A loop tryptophan with several arginines for neighbours is the most distinctive residue of this site on a bacterial Fe-S oxidoreductase. The binder is a 76-residue minibinder.

Target sequence: MGDDLWYKDGLRFMCLQCGGCCSGFSGTVLVSAAEITVLAQRLGIPETDFQKRYTRAVGKGNISLIEKKNKDCIFFDKEVGCTVYSDRPRQCRSWPFWRSNVYSPERWKRGAARCPGMDQGESHDSEYIKQVSDDDGSSGVVS

Starting binder: SEIDKAVEVIESAQDQGFGNNNNLDDTLYAADDYVEELKLNKKLKKIIKKIIKEDFKKDVIPSSKEIKKKIKKELQ

The two are predicted to dock like this:
């Protein structure tokens, strides 16, 4: 199973908290109902207020955090980085081991260009990488 | 270039969870927003959505070079 993976010998990553994954992209940060509960609790507000102020619908089945006008995540701060780092959604937790990043060496190299922590730090084995990439939070499923 | 911007839209869609059965419509919705942000024309918008749908059905994530080739072929 792991023998056919291009990353069979593992990949290195350490988060430098640079905010590269939180800024400058027009994309979605999908959140589950459980993640909304945790984030609302962190902010000290009711879940209904959190959903109203900080989320938007994406199609029929998904909820995303909103963005600032410059397309940074609403919880990104230029000096601090992610202001909810310890409670960040699974999509953010699974970076850089998204299926799209680990699909091929070319896609990993593309990701590394925007994330200085890729190819740094400790090695993560191929079974861990596959497990994370198979459920990287991109679908917004309930945790 | 506009072709490079089209590649960026497709790559952003790839980051948004190809392989989830419920995610194609949401992915296309987000791609439409990004197309508007980058001010891409209608012809490129149609090509982008076609490529996203095709890659979703095949469950593949092509390289930037492969995507660029697909776009150029569709423009011909």
């Amino acid at each position: 199973m792991g023998d056919d993976l291009w990353y069979k010998d593992g990949l290195r990553f350490m988060c430098l908290q640079c905010g590269g994954c939180c800024s400058g992209f027009s994309g979605t940060v999908l959140v589950s109902a459980a993640e909304i509960t945790v984030l609302a609790q962190r902010l000290g507000i009711p879940e209904t207020d959190f959903q109203k102020r900080y989320t938007r619908a994406v199609g029929k089945g998904n909820i995303s955090l909103i963005e600032k006008k410059n397309k940074d995540c609403i919880f990104f701060d230029k000096e601090v980085g992610c202001t909810v780092y310890s409670d960040r959604p699974r999509q953010c937790r699974s970076w850089p081991f998204w299926r799209s990043n680990v699909y091929s060496p070319e896609r990993w190299k593309r990701g590394a260009a925007r994330c200085p922590g890729m190819d740094q730090g400790e090695s993560h084995d191929s079974e861990y990488i596959k497990q994370v990439s198979d459920d990287d939070g991109s679908s917004g499923v309930v945790s | 270039s506009e072709i490079d911007k089209a590649v960026e839209v497709i790559e952003s869609a790839q980051d948004q969870g190809f392989g989830n059965n419920n995610n194609l419509d949401d992915t296309l919705y987000a791609a439409d927003d990004y197309v508007e942000e980058l001010k891409l024309n209608k012809k490129l918008k149609k090509i982008i959505k076609k490529i996203i749908k095709e890659d979703f059905k095949k469950d593949v994530i092509p390289s930037s070079k492969e995507i660029k080739k697909k776009i150029k072929k569709e423009l011909q």

All structures here are computed, and every effect on binding is an estimate drawn from them, untested by experiment.

At the start, the binder meets the target through helix 1, helix 2 and a loop around position 61. Each step makes one or more replacements in the parent, meaning the best design so far, and only a predicted improvement is carried forward.

## Step 1: Positions 14, 34 and 61

Q14M/Y34F/I61A likely makes a far poorer binder than the parent. In the parent, Gln14 hydrogen-bonds to target Arg107, Tyr34 rests on target Ser26, and Ile61 lies against target Arg99, Ser100, Tyr103 and Arg107. The variant cannot be placed reliably. Alanine would cover much less of that patch, but the other replacements may share the blame.

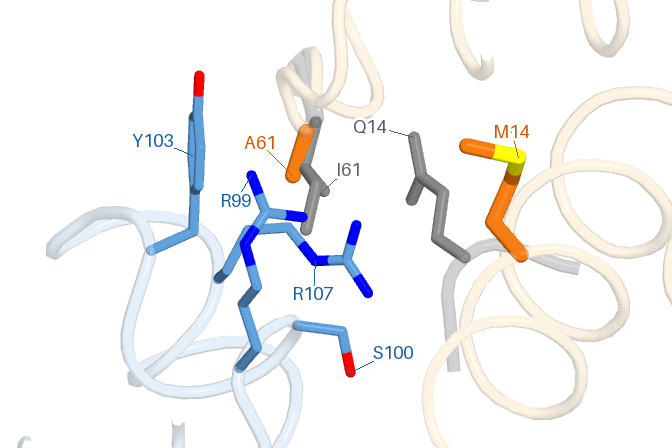
I61A and Q14M, laid onto the parent's pose, beside target Arg99, Ser100, Tyr103 and Arg107, with old side chains gray, new ones orange and target residues blue. Each close-up shows one of several predicted models, with close polar atoms joined by dashes; the text counts only contacts that most of the models share.

## Step 2: Positions 23 and 34

With N23Y/Y34L, predicted affinity is about maintained. Binder Asn23 only grazes the target, whereas Tyr23 leans on target Leu30 and Ser139 and hydrogen-bonds to the Ser138 backbone. However, binder Leu34 finds no steady partner, the pose shifts, and binder Asp15 lets go of target Trp98 and Ser100. Gains and losses seem to cancel, and the parent stays.

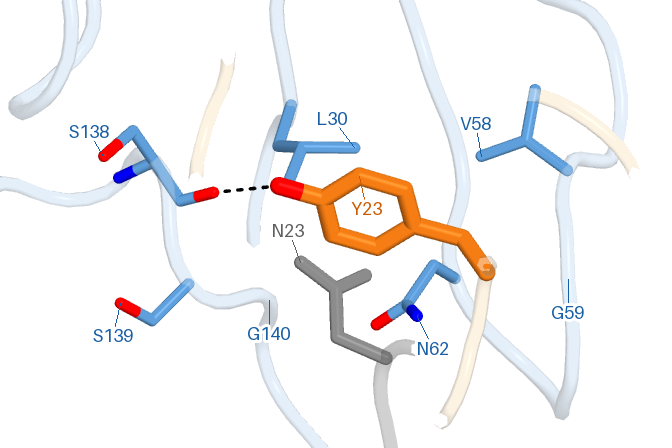
N23Y near target Leu30, Asn62, Ser138 and Ser139.

## Step 3: Positions 37 and 61

The modelled outcome of E37S/I61Q is a large loss of engagement. The parent's Glu37 lies against target Lys71, which serine may be too short to reach, and glutamine brings a polar amide to the patch that binder Ile61 covers. With no dependable pose, neither explanation can be checked.

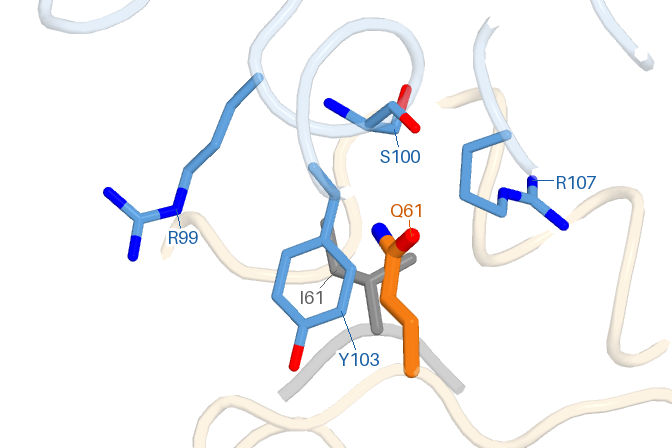
I61Q beside target Arg99, Ser100, Tyr103 and Arg107.

## Step 4: Positions 26 and 59

For D26E/D59L, computed binding deteriorates sharply. Binder Asp26 hydrogen-bonds to target Asn62 and the Lys60 backbone, while binder Asp59 forms a salt bridge with target Arg99. Leucine cannot keep that bridge, and the longer glutamate may misplace its carboxylate, although the variant's position is too uncertain to tell.

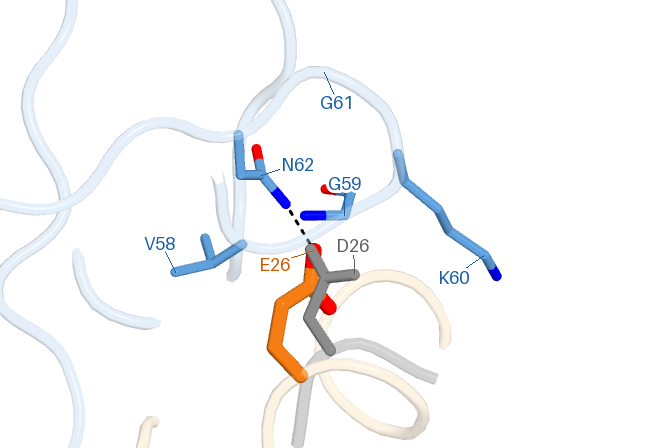
D26E beside the target stretch from Val58 to Asn62.

## Step 5: Positions 16, 59 and 64

The binder is changed by Q16F/D59S/S64D, and severe impairment is predicted to follow. No trustworthy pose emerges. Phenylalanine cannot reproduce the hydrogen bonds from binder Gln16 to target Thr28, and serine lacks the charge that pairs with target Arg99. Binder Ser64 has little contact to lose, only brushing target Arg110.

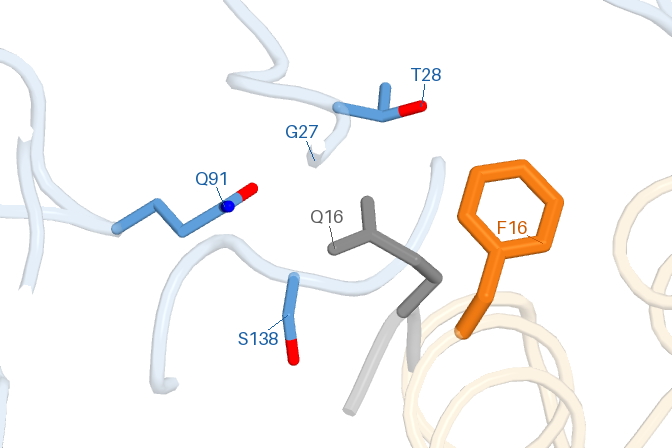
Q16F near target Gly27, Thr28, Gln91 and Ser138.

## Step 6: Positions 17 and 61

The G17A/I61L variant's expected affinity is far lower than the parent's. Binder Gly17 sits just within reach of target Ser138 and gains a methyl group, while position 61 keeps its size but changes its branching. The variant has no reliable pose, so contacts do not explain why such modest replacements cost so much.

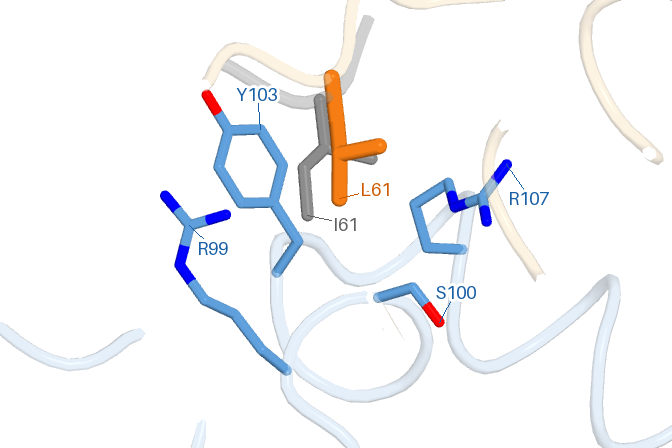
I61L beside target Arg99, Ser100, Tyr103 and Arg107.

## Step 7: Positions 29, 37 and 61

Y29M/E37Q/I61L is predicted to bind on par with the parent, which is kept. Binder Met29 preserves the contact with target Val58, and Gln37 touches target Phe25 as well as Lys71. Binder Leu61 loses target Arg99 but holds the rest of its patch. Leucine is therefore tolerable here, at least in this company.

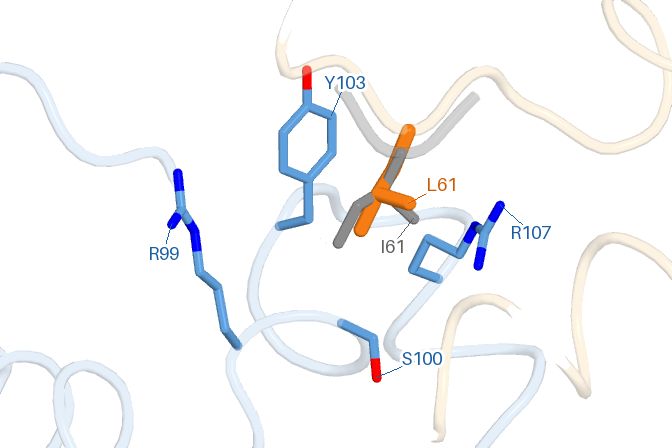
I61L with target Arg99, Ser100, Tyr103 and Arg107.

## Step 8: Position 26

With D26L, predicted affinity is improved. Aspartate's hydrogen bonds to target Lys60 and Asn62 give way to leucine's contacts with target Leu30 and Ser139. Elsewhere, the backbones of binder Gly17 and Pro62 gain hydrogen bonds to target Ser138 and Arg107, respectively.

Burying a carboxylate means stripping away tightly held water, so a nonpolar side chain plausibly suits the neighbourhood of target Leu30 better. This variant becomes the parent.

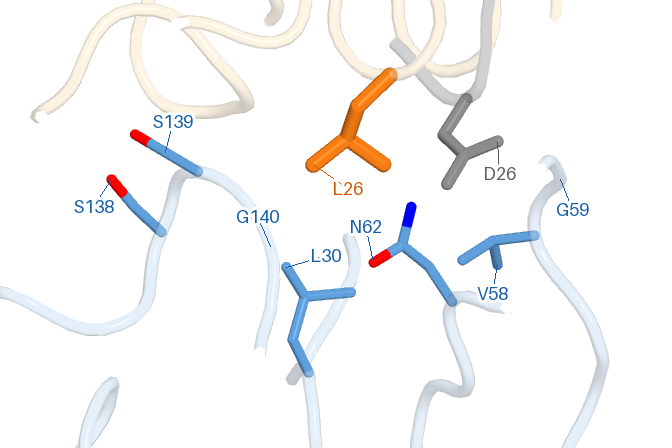
D26L near target Leu30, Val58, Asn62 and Ser139.

## Step 9: Positions 21, 29 and 59

The computed outcome of N21R/Y29F/D59G is a heavy loss of engagement. Binder position 21 remains at the fringe, and Phe29 rests on target Val58 as tyrosine does. Binder Gly59, however, gives up the salt bridge to target Arg99 and may loosen its loop. It is the likeliest cause, though it is not tested alone.

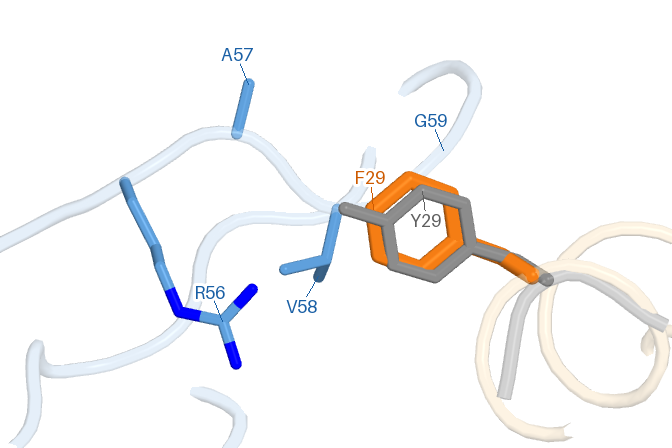
Y29F beside target Arg56, Ala57, Val58 and Gly59.

## Step 10: Position 61

For I61F, modelled binding deteriorates greatly. Phenylalanine touches the same target residues as isoleucine, so the local contacts do not explain the drop. Farther away, binder Glu11 leaves target Arg107, and binder Asp15 and Gly17 lose their backbone bonds to target Ser138. The larger ring may disturb the seating of helix 1.

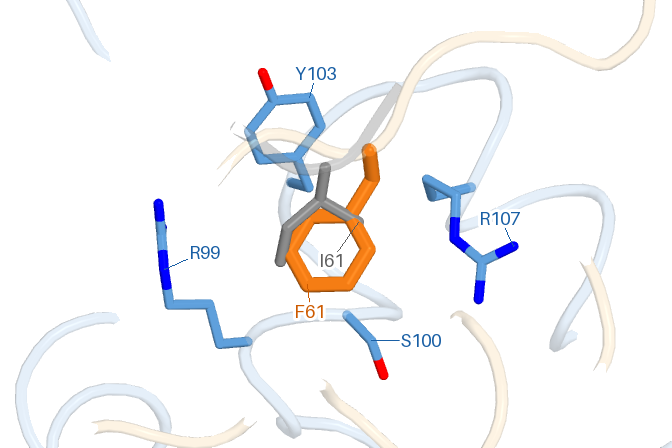
I61F beside target Arg99, Ser100, Tyr103 and Arg107.

## Step 11: Positions 38 and 59

The binder is changed by L38E/D59H, with no net effect expected on binding. Binder Leu38 hardly reaches target Phe25, and glutamate makes no lasting contact. Binder His59 trades the salt bridge for hydrogen bonds and packing with the same target Arg99, suggesting that holding this arginine matters more than carrying a negative charge. The parent is retained.

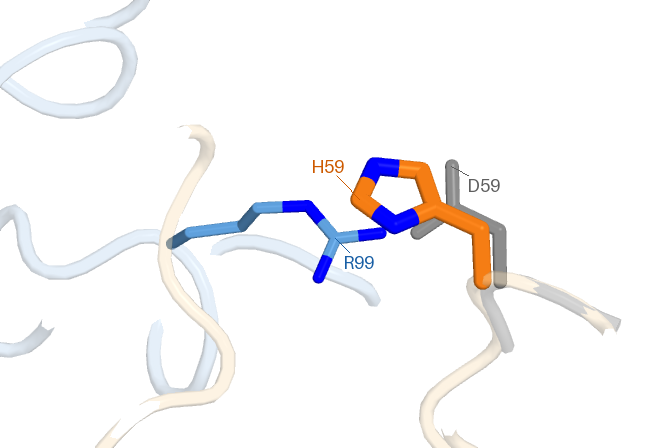
D59H beside target Arg99.

## Step 12: Positions 17 and 20

The G17A/N20P variant's predicted affinity is about the same as the parent's. Binder Ala17 loses the backbone bond to target Ser138. Position 20 leaves target Asp134, and the proline settles against target Gln91 and Trp98 with a backbone hydrogen bond to Arg90. The pose shifts and binder Asp15 comes off Trp98, in what looks like an even exchange. Neither replacement is kept.

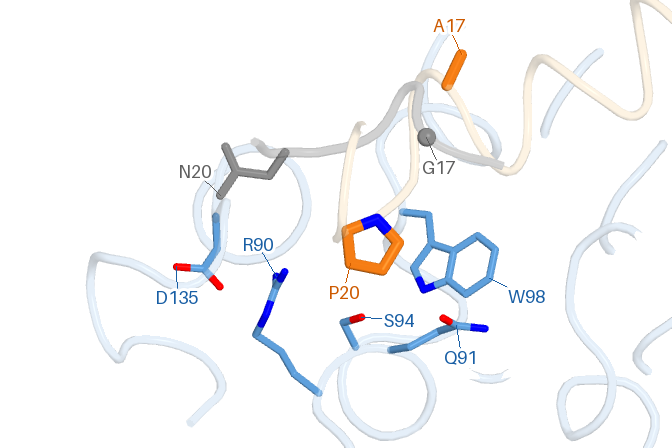
N20P and G17A near target Arg90, Gln91 and Trp98, with the old binder laid onto the new pose.

## Step 13: Positions 37 and 62

E37I/P62W is expected to make a much poorer binder. In this parent Glu37 touches target Phe25 and Lys71, and isoleucine keeps only the lysine. Binder Trp62 loses proline's backbone hydrogen bond to target Arg107. Proline's rigid ring may shape the loop for that bond, but the replacements' effects cannot be separated.

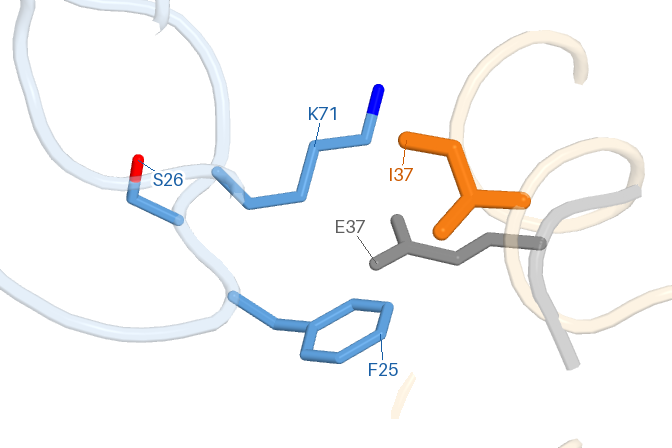
E37I beside target Phe25, Ser26 and Lys71.

## Step 14: Positions 19 and 61

With G19N/I61F, computed affinity is improved. Binder Gly19 offers a backbone bond to target Ser139, whereas Asn19 hydrogen-bonds to target Gln91 and nestles against Trp98. Binder Phe61 covers the usual patch, and neighbouring Val60 now meets target Tyr103.

I61F alone fares badly on this same parent, so G19N makes the difference, perhaps by giving helix 1 another foothold when its bonds to target Ser138 go. Both replacements pass into the new parent.

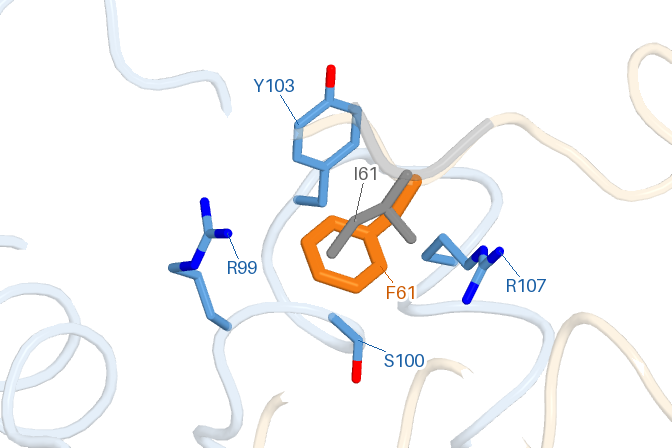
I61F with target Arg99, Ser100, Tyr103 and Arg107.

## Step 15: Positions 11, 19 and 20

The predicted outcome of E11L/N19G/N20A is an improvement in engagement. Binder Leu11 forfeits a salt bridge to target Arg110 but still lies along Arg107 and Arg110, whose hydrocarbon stems can accept a nonpolar partner. Binder Ala20 takes over the contacts with target Gln91 and Trp98, and its backbone bonds to Arg90, previously Asn20's partner. The restored Gly19 bonds backbone to backbone with target Arg99.

Binder Asn21 and Asn22 also gain hydrogen bonds to target Gln91 and Asp136, respectively. Smaller side chains may let this end of the helix sit closer, though no single replacement can be credited. The variant becomes the parent.

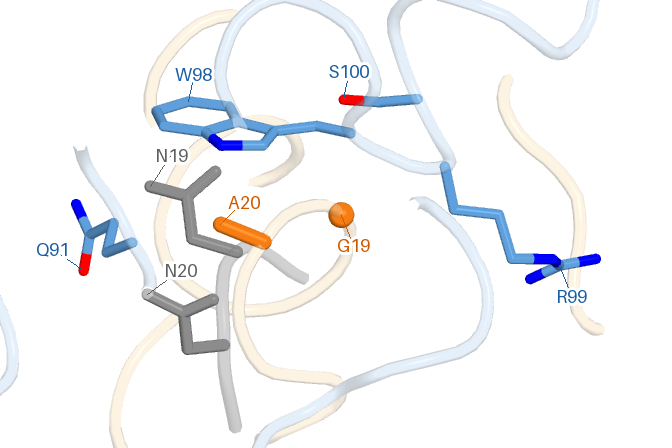
N20A and N19G near target Gln91, Trp98, Arg99 and Ser100, with the old binder laid onto the new pose.

## Step 16: Positions 11, 22 and 61

For L11F/N22H/F61L, modelled binding deteriorates steeply. Binder Phe11 extends to target Glu106, but His22 loses the hydrogen bond to target Asp136, and Leu61 no longer reaches target Arg99. Binder Asp15 also slips off target Trp98. The damage appears to be spread across the interface.

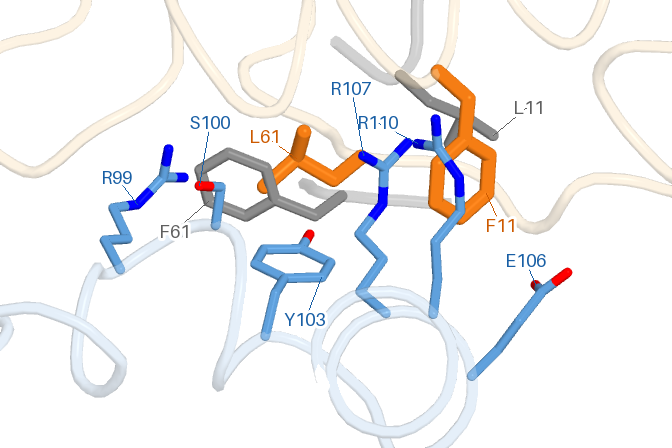
F61L and L11F near target Arg99, Tyr103, Glu106, Arg107 and Arg110.

## Step 17: Position 15

The D15H variant's expected affinity is far lower than the parent's. Like aspartate, histidine touches target Trp98 and hydrogen-bonds to Ser100, and it even adds Trp95. What it lacks are the salt bridges to target Arg107 and Arg110, so this single replacement points to negative charge as the property that matters.

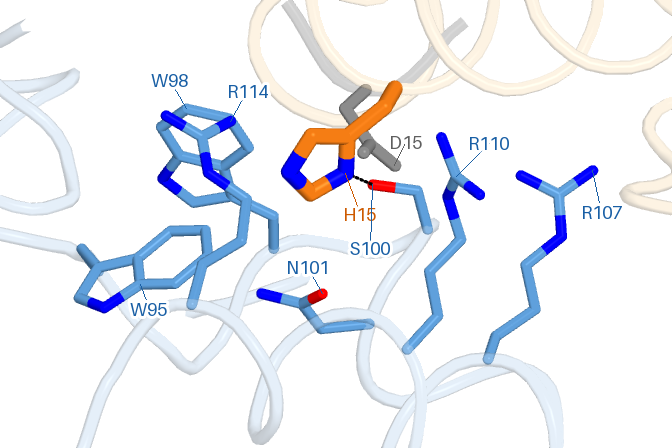
D15H among target Trp95, Trp98, Ser100, Arg107 and Arg110.

## What this target wants

The best design comes from step 15. It differs from the start by E11L/N20A/D26L/I61F and is predicted to bind far better, with a confidently modelled interface.

Final binder: SEIDKAVEVILSAQDQGFGANNNLDLTLYAADDYVEELKLNKKLKKIIKKIIKEDFKKDVFPSSKEIKKKIKKELQ

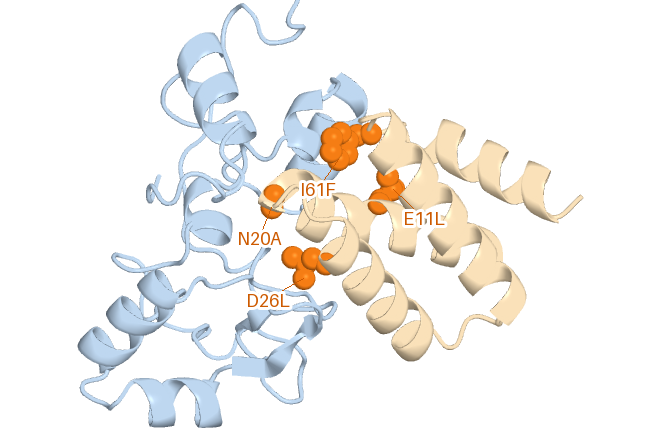
The whole final complex, with the target pale blue, the binder pale orange and side chains that differ from the start as orange spheres.

On helix 1, the predictions favor aspartate at binder position 15, lying against target Trp98 and pairing with Arg107 and Arg110. Leucine at 11 can flank those arginines, while glutamines at 14 and 16 supply hydrogen bonds. Position 19 or 20 should meet target Gln91 and Trp98, and the best design does so with the small Gly19 and Ala20, followed by hydrogen-bonding asparagines.

On helix 2, they favor leucine over aspartate at 26, facing target Thr28, Leu30 and Val58. Positions 29, 34 and 37 tolerate some variation. In the binder's loop, they favor aspartate or histidine at 59 to hold target Arg99, a sizeable hydrophobic residue at 61 against target Tyr103, and proline at 62.

The predictions argue most directly against histidine at 15 and against phenylalanine at 61 without a supporting change near positions 19 and 20. Less certainly, since the evidence comes from combined replacements, they also argue against a small or polar residue at 61, tryptophan at 62, and any side chain at 59 that abandons target Arg99.